# Nanobody variants against a LAGLIDADG domain protein

The target was a homing endonuclease LAGLIDADG domain-containing protein from Candidatus Pacearchaeota.

Target sequence: MKLKPSAKMKRRYLLIRGGKKDIENAILDYIGILGWANSSPYFVGQKGKEWILAVNRKELDRVKASFAVYPEKIEVIKVSGTLRGIK

Starting nanobody sequence: QLQLQESGPGLVKPSETLSLTCTVSGGSISSGGYLWGWIRQPPGKGLEWIGDIIKGYFADYNPSLENRVTISVDTSKNQFSLKLSSVTAADTAVYYCARFDLFEDDDLEDAVRGQGTLVTVSS

The two are predicted to dock like this:
């Protein structure tokens, strides 16, 4: 289930190398469906094997932890407060 | 061929809201991979990034302006807009609408942009 991000929520953007399904499953496996809702993950764009993911700033550390423990490789390349800065 | 065209008043009174529209032709603002935004150049100064938006979902703004700026998208008209509230003489500048690549790092000078429009803030 995908929800549009709240306009009032502060966000962080992650540039991630990995599969989209792996990214989704990592978050769900680690912090569950309520954690998914709290982190409000949204895929902003894709280029090749890289994704830009927007998440709630308050949940950034949990999301990164979920990628670190997932069996398939999910690499966070960069984190930024703006989309212009994620490159 | 992609073209961006600014429109809006060239003269704005202090304390009022500067409002500009960018009309995009030769391409769609709904296409993935691009940010749509605004840059300005005050007289005698360099380019200053104002902010950008993708598909109306995410807008990011220059921290120095974020309390006064809103960027919006109207996909049905293939347009996006700038509103800058509470203007002062310091907001006098040439304003450009621009397209930035989401993944490739482009300097402000290298962005695909319109011809620019001078907005003067004056009584």
């Amino acid at each position: 289930m995908k929800l549009k991000p709240s306009a009032k929520m502060k966000r962080r953007y992650l540039l991630i190398r990995g599969g989209k399904k792996d990214i989704e499953n990592a978050i769900l496996d680690y912090i569950g469906i309520l954690g998914w809702a709290n982190s409000s993950p949204y895929f902003v764009g894709q280029k090749g094997k890289e994704w830009i993911l927007a998440v709630n700033r308050k949940e950034l550390d949990r999301v990164k932890a979920s990628f670190a423990v997932y069996p398939e490789k999910i690499e966070v390349i960069k984190v930024s407060g703006t989309l212009r800065g994620i490159k | 061929q992609l073209q961006l065209q600014e429109s809006g008043p060239g003269l704005v009174k202090p304390s009022e809201t500067l409002s500009l529209t960018c009309t995009v032709s030769g391409g769609s603002i709904s296409s993935g991979g691009y940010l749509w935004g605004w840059i300005r150049q005050p007289p005698g100064k360099g380019l200053e990034w104002i902010g950008d938006i993708i598909k109306g979902y995410f807008a990011d703004y220059n921290p120095s302006l974020e309390n006064r700026v809103t960027i919006s998208v109207d996909t049905s008209k293939n347009q996006f807009s700038l509103k800058l509230s509470s203007v002062t003489a310091a907001d006098t500048a040439v304003y450009y609408c621009a397209r930035f690549d989401l993944f490739e790092d482009d300097d402000l000078e290298d962005a695909v942009r319109g011809q620019g429009t001078l907005v003067t803030v004056s009584s």

All structures and binding effects described here were predicted by computation, and none was measured in an experiment.

(1) Mutating binder Phe103 to Arg in CDR3 (numbering is sequential along each chain) appeared to leave predicted affinity lower. Neither this variant nor the starting design could be placed confidently on the target, so no contacts explained the loss. The starting design remained the reference, the best design so far.

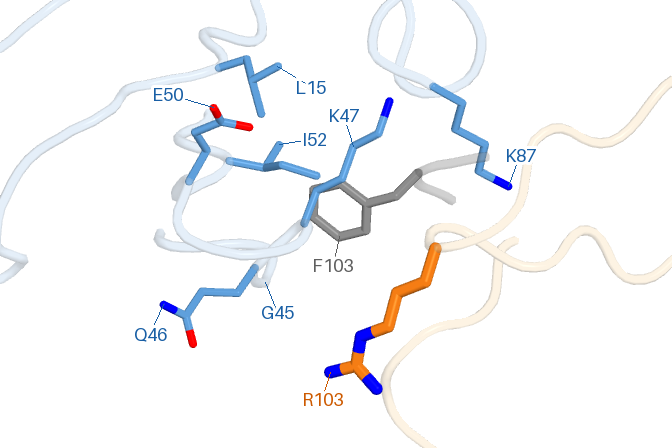
Phe103 to Arg, with the old side chain in gray, the new one in orange, and target residues including Leu15, Lys47 and Ile52 in blue. Dashes in these pictures mark polar contacts in a single prediction; the description keeps to bonds found in a majority of the models.

(2) The predicted outcome of Phe103 to Trp with Asp107 to Ser, both in CDR3, was improved engagement of the target. The binder now took a defined position, with Trp103 against target Leu15, Gly45, Gln46, Lys47 and Ile52, while Ser107 made no lasting contact. The larger indole ring plausibly covered this strand surface better, although the two mutations were not separated. Both were carried into the new reference.

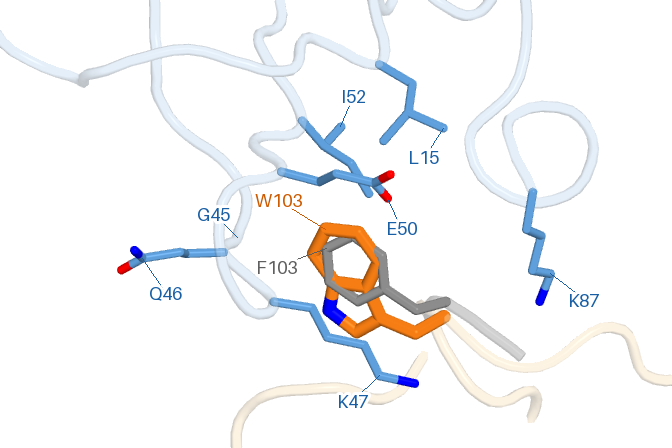
Phe103 to Trp, with target Leu15, Gly45, Gln46, Lys47 and Ile52.

(3) The binder was modified in CDR3 through Asp101 to Trp and Leu108 to Asp, and its predicted affinity fell. In the reference, Asp101 formed a backbone hydrogen bond with target Lys87, and Leu108 grazed target Arg84. The variant had no reliable binding mode. Added bulk at 101 or charge at 108 may have disturbed the loop, and neither was kept.

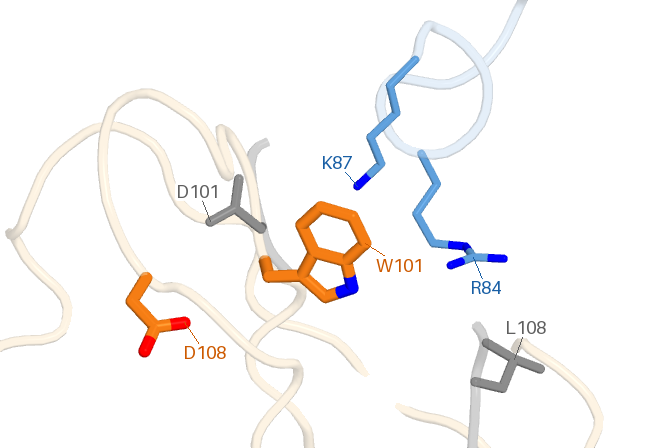
Asp101 to Trp and Leu108 to Asp, overlaid on the reference pose with target Arg84 and Lys87.

(4) Phe58 to Lys in CDR2, together with Asp101 to Gln, appeared to leave modelled affinity far lower. Phe58 had rested against target Arg11, Tyr42 and Ala54, and the variant could not be positioned with confidence. Replacing an aromatic ring with a positive charge beside an arginine was a likely cause, though the mutation at 101 may have contributed.

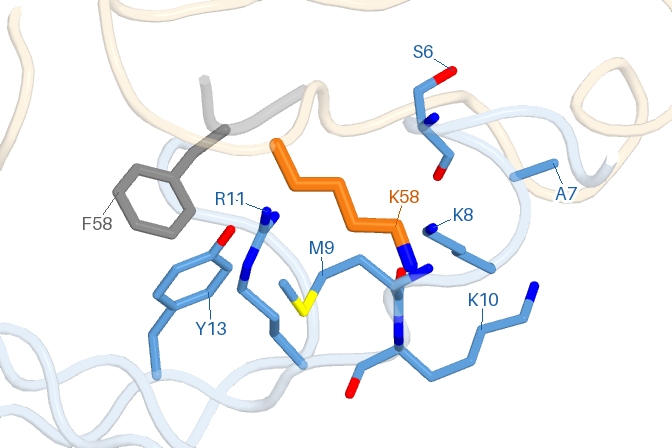
Phe58 to Lys, overlaid on the reference pose with target Lys10, Arg11 and Tyr13.

(5) The outcome of Trp103 to Met alone was a large loss in predicted engagement. The packing against target Leu15, Ile52 and Gly45 through Lys47 gave way to an uncertain placement. Methionine is hydrophobic but narrow and flexible, which suggested that this surface needed a broad, rigid side chain.

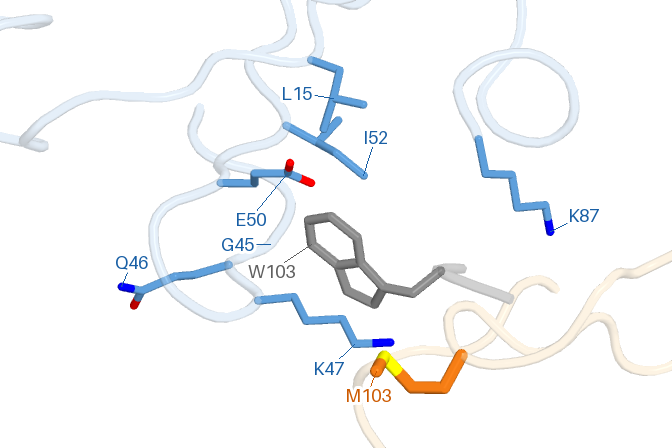
Trp103 to Met, overlaid on the reference pose with target Leu15, Lys47 and Ile52.

(6) With Tyr61 to His in CDR2 and Trp103 to Gln, the binder's computed affinity fell sharply. Tyr61 had made no persistent contact, whereas Trp103 had covered the patch around target Leu15 and Ile52. No dependable complex emerged. The smaller, polar glutamine was the more probable cause, although it was not tested alone.

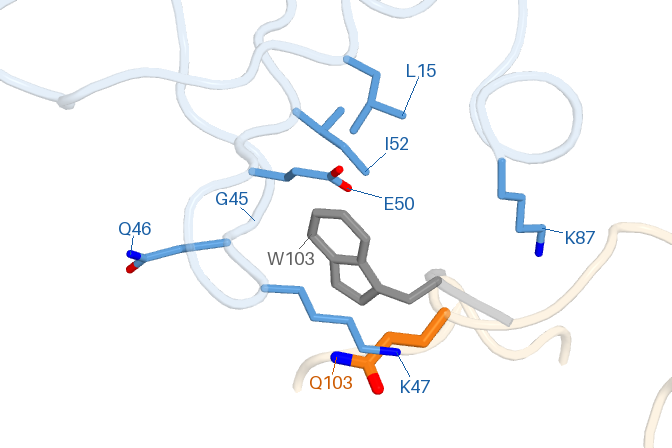
Trp103 to Gln, overlaid on the reference pose with target Leu15, Gln46 and Ile52.

(7) Leu35 to Ile in CDR1, combined with Trp103 to Tyr, appeared to leave predicted affinity much lower. Leu35 had lain against the target's helical Leu83 and Arg84, and Trp103 against its strands; the variant's position was unresolved. Both mutations broadly preserved chemical character, so shape or size seemed to matter at one or both sites.

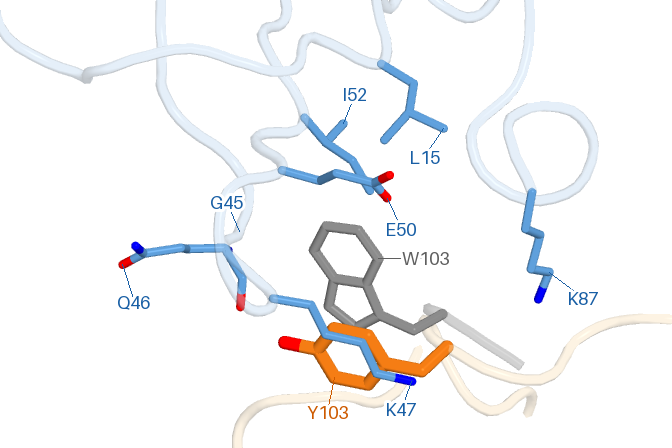
Trp103 to Tyr, overlaid on the reference pose with target Leu15, Lys47 and Ile52.

(8) The outcome of Asp52 to Gln and Ile54 to Trp, both in CDR2, was essentially no change in modelled engagement. Asp52 had brushed target Arg84, and Gln52 brushed target Leu83 as well. Ile54 had only lightly touched target Val44 and Leu83, whereas Trp54 packed against both and against target Tyr42. However, binder Leu102 lost its packing on target Leu83, possibly offsetting the gain. This pair is taken up in its place in the series, as variant 9; variant 8 itself was Lys55 to Val in CDR2, for which the predicted outcome was a loss. Lys55 had made only glancing contact with target Tyr42 and Val44, which did not explain why the valine variant lacked a reliable placement.

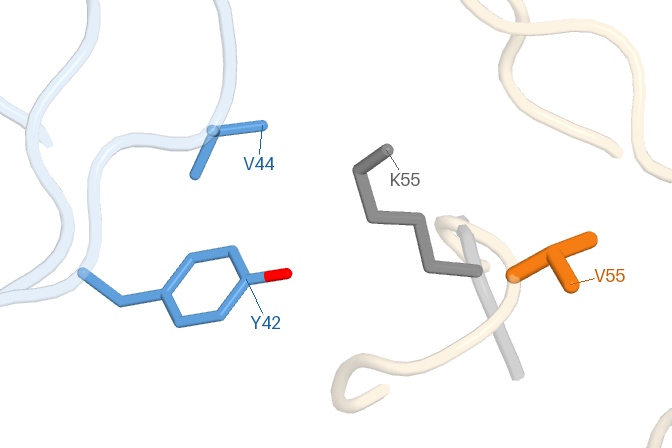
Lys55 to Val, overlaid on the reference pose with target Tyr42 and Val44.

(9) When the binder was modified through Asp52 to Gln and Ile54 to Trp, its predicted affinity held about steady. The larger ring appeared to redistribute packing around target Val44 and Leu83 without a net benefit in this combination, and the reference was retained.

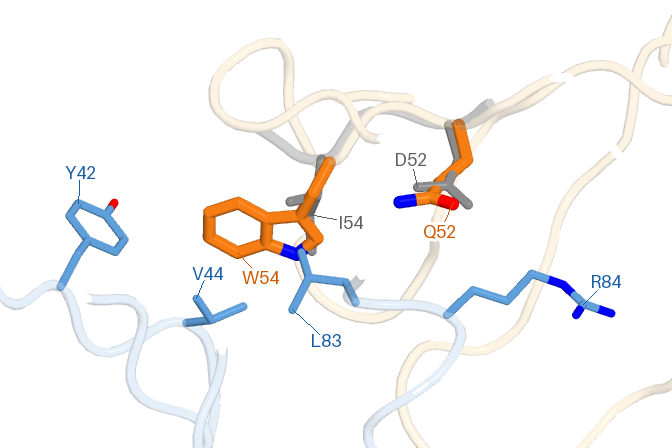
Ile54 to Trp and Asp52 to Gln, with target Tyr42, Val44, Leu83 and Arg84.

(10) Tyr57 to Arg in CDR2 and Asp106 to Glu in CDR3 appeared to leave predicted affinity higher. Tyr57 had skimmed target Arg11, whereas Arg57 lay against target Tyr42, possibly a favorable pairing of cation and aromatic ring. Asp106 had formed a backbone hydrogen bond with target Arg84 and a salt bridge with target Lys87, but Glu106 only grazed that arginine. Elsewhere, binder Asp52 gained packing on target Arg84, binder Lys55 gained a hydrogen bond to the backbone of target Val44, and binder Glu104 lost its salt bridge with target Lys47. The CDR2 gains may have outweighed the CDR3 losses. This variant became the reference.

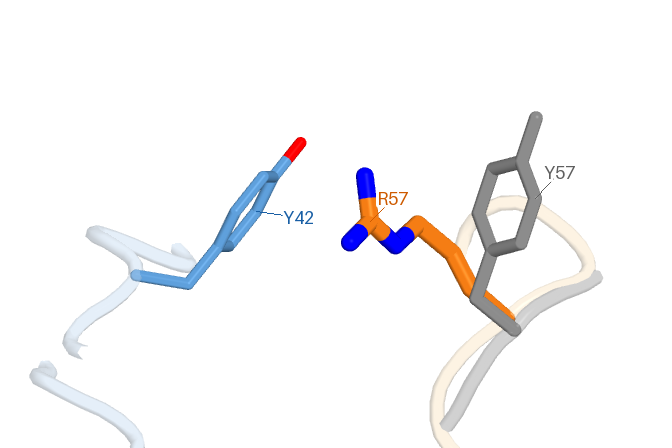
Tyr57 to Arg, with target Tyr42.

(11) The computed outcome of Asp105 to Tyr in CDR3 was a large loss of engagement. Asp105 had scarcely reached target Lys87, yet the variant had no well-defined binding mode. So slight a contact did not account for the effect, which may have involved loop shape or charge.

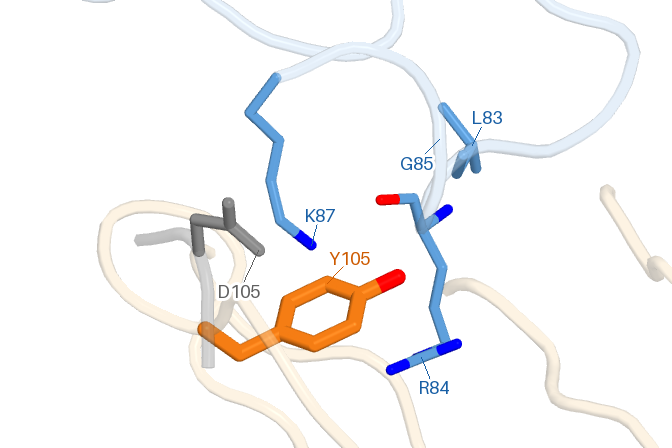
Asp105 to Tyr, overlaid on the reference pose with target Arg84 and Lys87.

(12) The binder was altered through Tyr61 to Phe and Phe100 to Tyr, and its expected affinity fell steeply. Tyr61 had lightly touched target Lys8, and Phe100 in CDR3 had packed against target Arg84. The variant's placement was uncertain, leaving it unclear whether the hydroxyl removed at 61 or the one added at 100 was responsible.

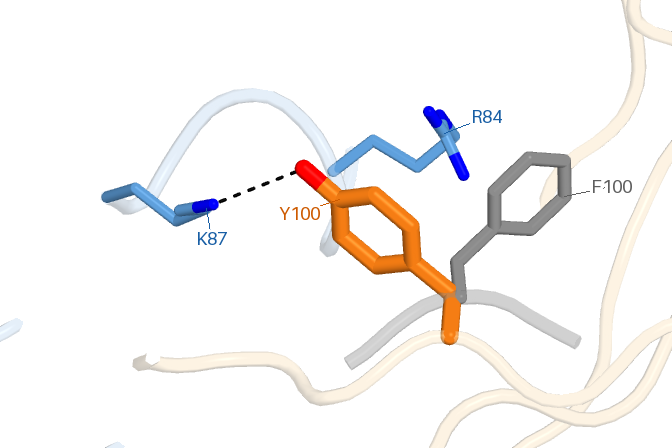
Phe100 to Tyr, with target Arg84 and Lys87.

(13) Ile54 to Phe alone appeared to leave modelled affinity higher. Both side chains packed against target Val44 and Leu83, but the surrounding contacts shifted. Binder Phe58 gained packing on target Leu83, binder Leu102 reached target Val44, and binder Glu104 recovered its salt bridge with target Lys47. The contacts gained by Asp52 and Lys55 in variant 10 were lost, as was a salt bridge from binder Glu66 to target Lys10. The phenyl ring may have knitted the hydrophobic cluster more tightly, and it was carried into the reference.

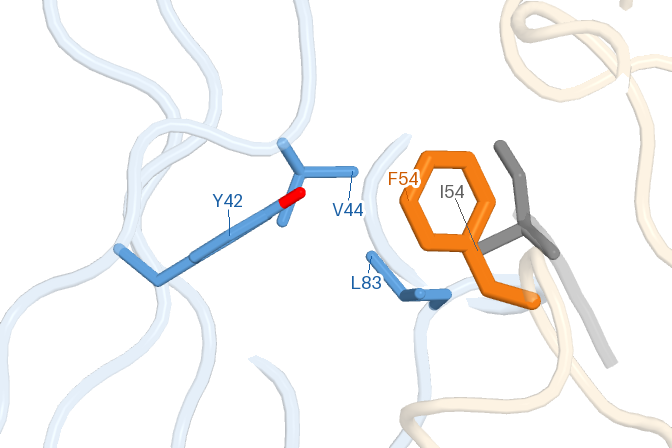
Ile54 to Phe, with target Tyr42, Val44 and Leu83.

(14) The outcome of Leu35 to Ile with Gly56 to Trp was a loss in predicted engagement. Ile35 kept the packing on target Leu83 and Arg84, and Trp56 in CDR2 reached target Leu3, where glycine had had no stable partner. Binder Asp60 gained a salt bridge with target Arg11, but binder Phe58 lost contact with target Leu83, and the binder's own Lys83 approached target Lys2. Lost packing and charge repulsion may have outweighed the additions, and neither mutation was kept.

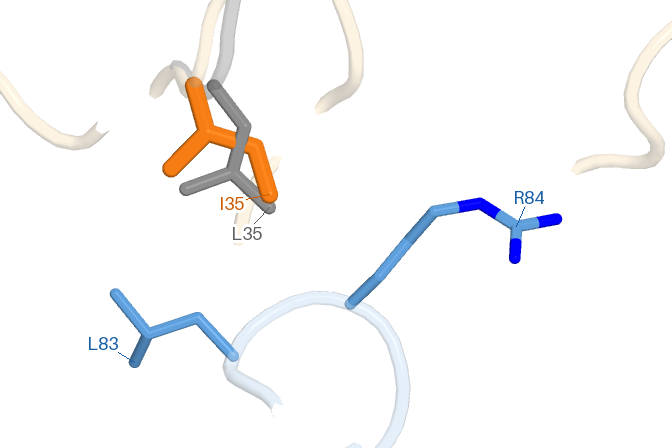
Leu35 to Ile, with target Leu83 and Arg84.

(15) With Leu35 to Phe and Phe58 to Tyr, the binder's predicted affinity dropped sharply. Leu35 had contacted target Leu83 and Arg84, while Phe58 had sat among target Arg11, Tyr13, Tyr42, Val44, Ala54 and Leu83. No trustworthy complex was obtained. Either a hydroxyl in that enclosed site or extra bulk at 35 could have spoiled the fit.

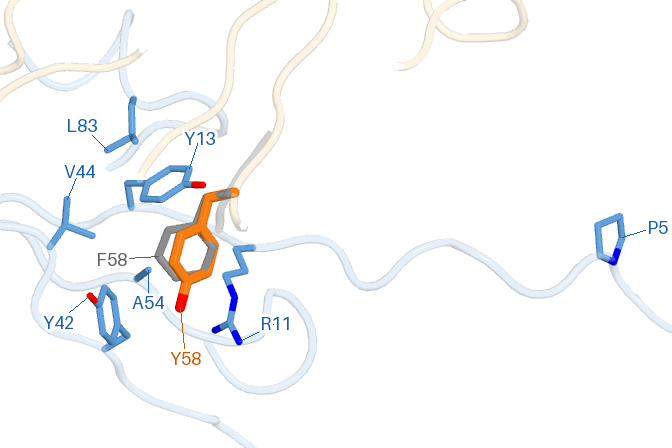
Phe58 to Tyr, with target Arg11, Tyr13, Tyr42, Val44, Ala54 and Leu83.

(16) Asp60 to Val in CDR2 appeared to leave computed affinity far lower. Asp60 had hydrogen bonded to target Tyr13 and the backbone of target Leu83, while packing against target Tyr13 and Thr82. A valine side chain cannot form such bonds, which probably explained why the variant had no settled position.

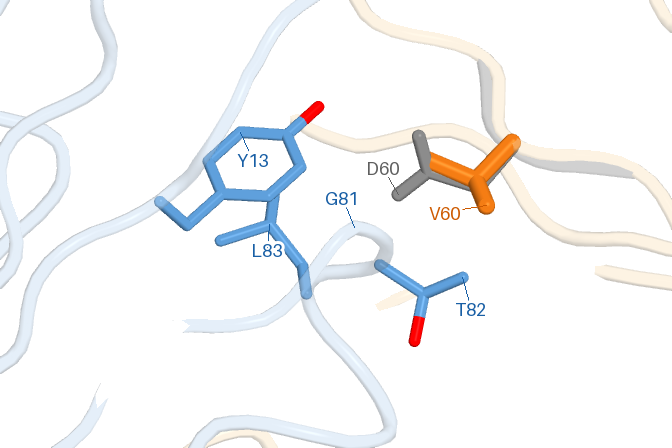
Asp60 to Val, overlaid on the reference pose with target Tyr13, Thr82 and Leu83.

The best design overall was variant 13, which carried Ile54 to Phe, Tyr57 to Arg, Phe103 to Trp, Asp106 to Glu and Asp107 to Ser. Its predicted binding was far better than that of the starting design, and its interface was modelled with moderate confidence.

Final sequence: QLQLQESGPGLVKPSETLSLTCTVSGGSISSGGYLWGWIRQPPGKGLEWIGDIFKGRFADYNPSLENRVTISVDTSKNQFSLKLSSVTAADTAVYYCARFDLWEDESLEDAVRGQGTLVTVSS

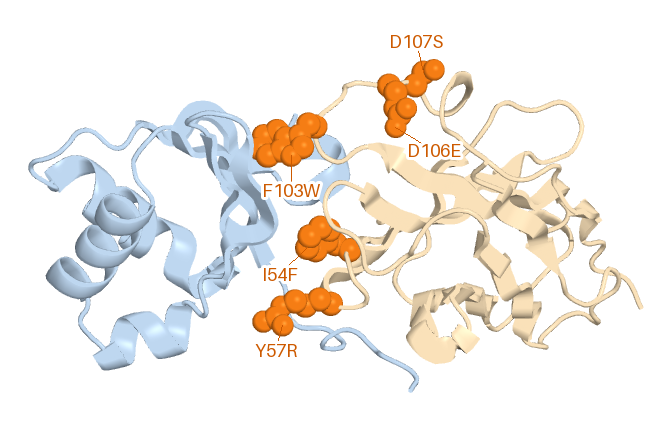
The final complex, with the target in pale blue, the binder in pale orange, and side chains that differ from the start as orange spheres.

The predictions favored a binder that covered the target's strands and its helical Leu83 and Arg84 with closely fitted aromatic and aliphatic side chains. Single mutations gave the clearest support to Trp103 over target Leu15 and Ile52, Phe54 against target Val44 and Leu83, and Asp60 as a hydrogen bond partner for target Tyr13 and the Leu83 backbone. Paired mutations gave less direct support to Phe58 among the strand residues, Arg57 on target Tyr42, and Leu35, Phe100 and Leu108 around target Arg84. Binder Trp49 and Leu102 added packing, while binder Asp101 and Glu104 made polar contacts with target Lys87 and Lys47, respectively.

The predictions disfavored smaller or charged replacements for Trp103, valine at 55 or 60, and tyrosine at 105, even though positions 55 and 105 made little contact when tested. Conservative changes at 35, 58 and 100 also warranted caution, since every paired variant containing one was predicted to bind less well.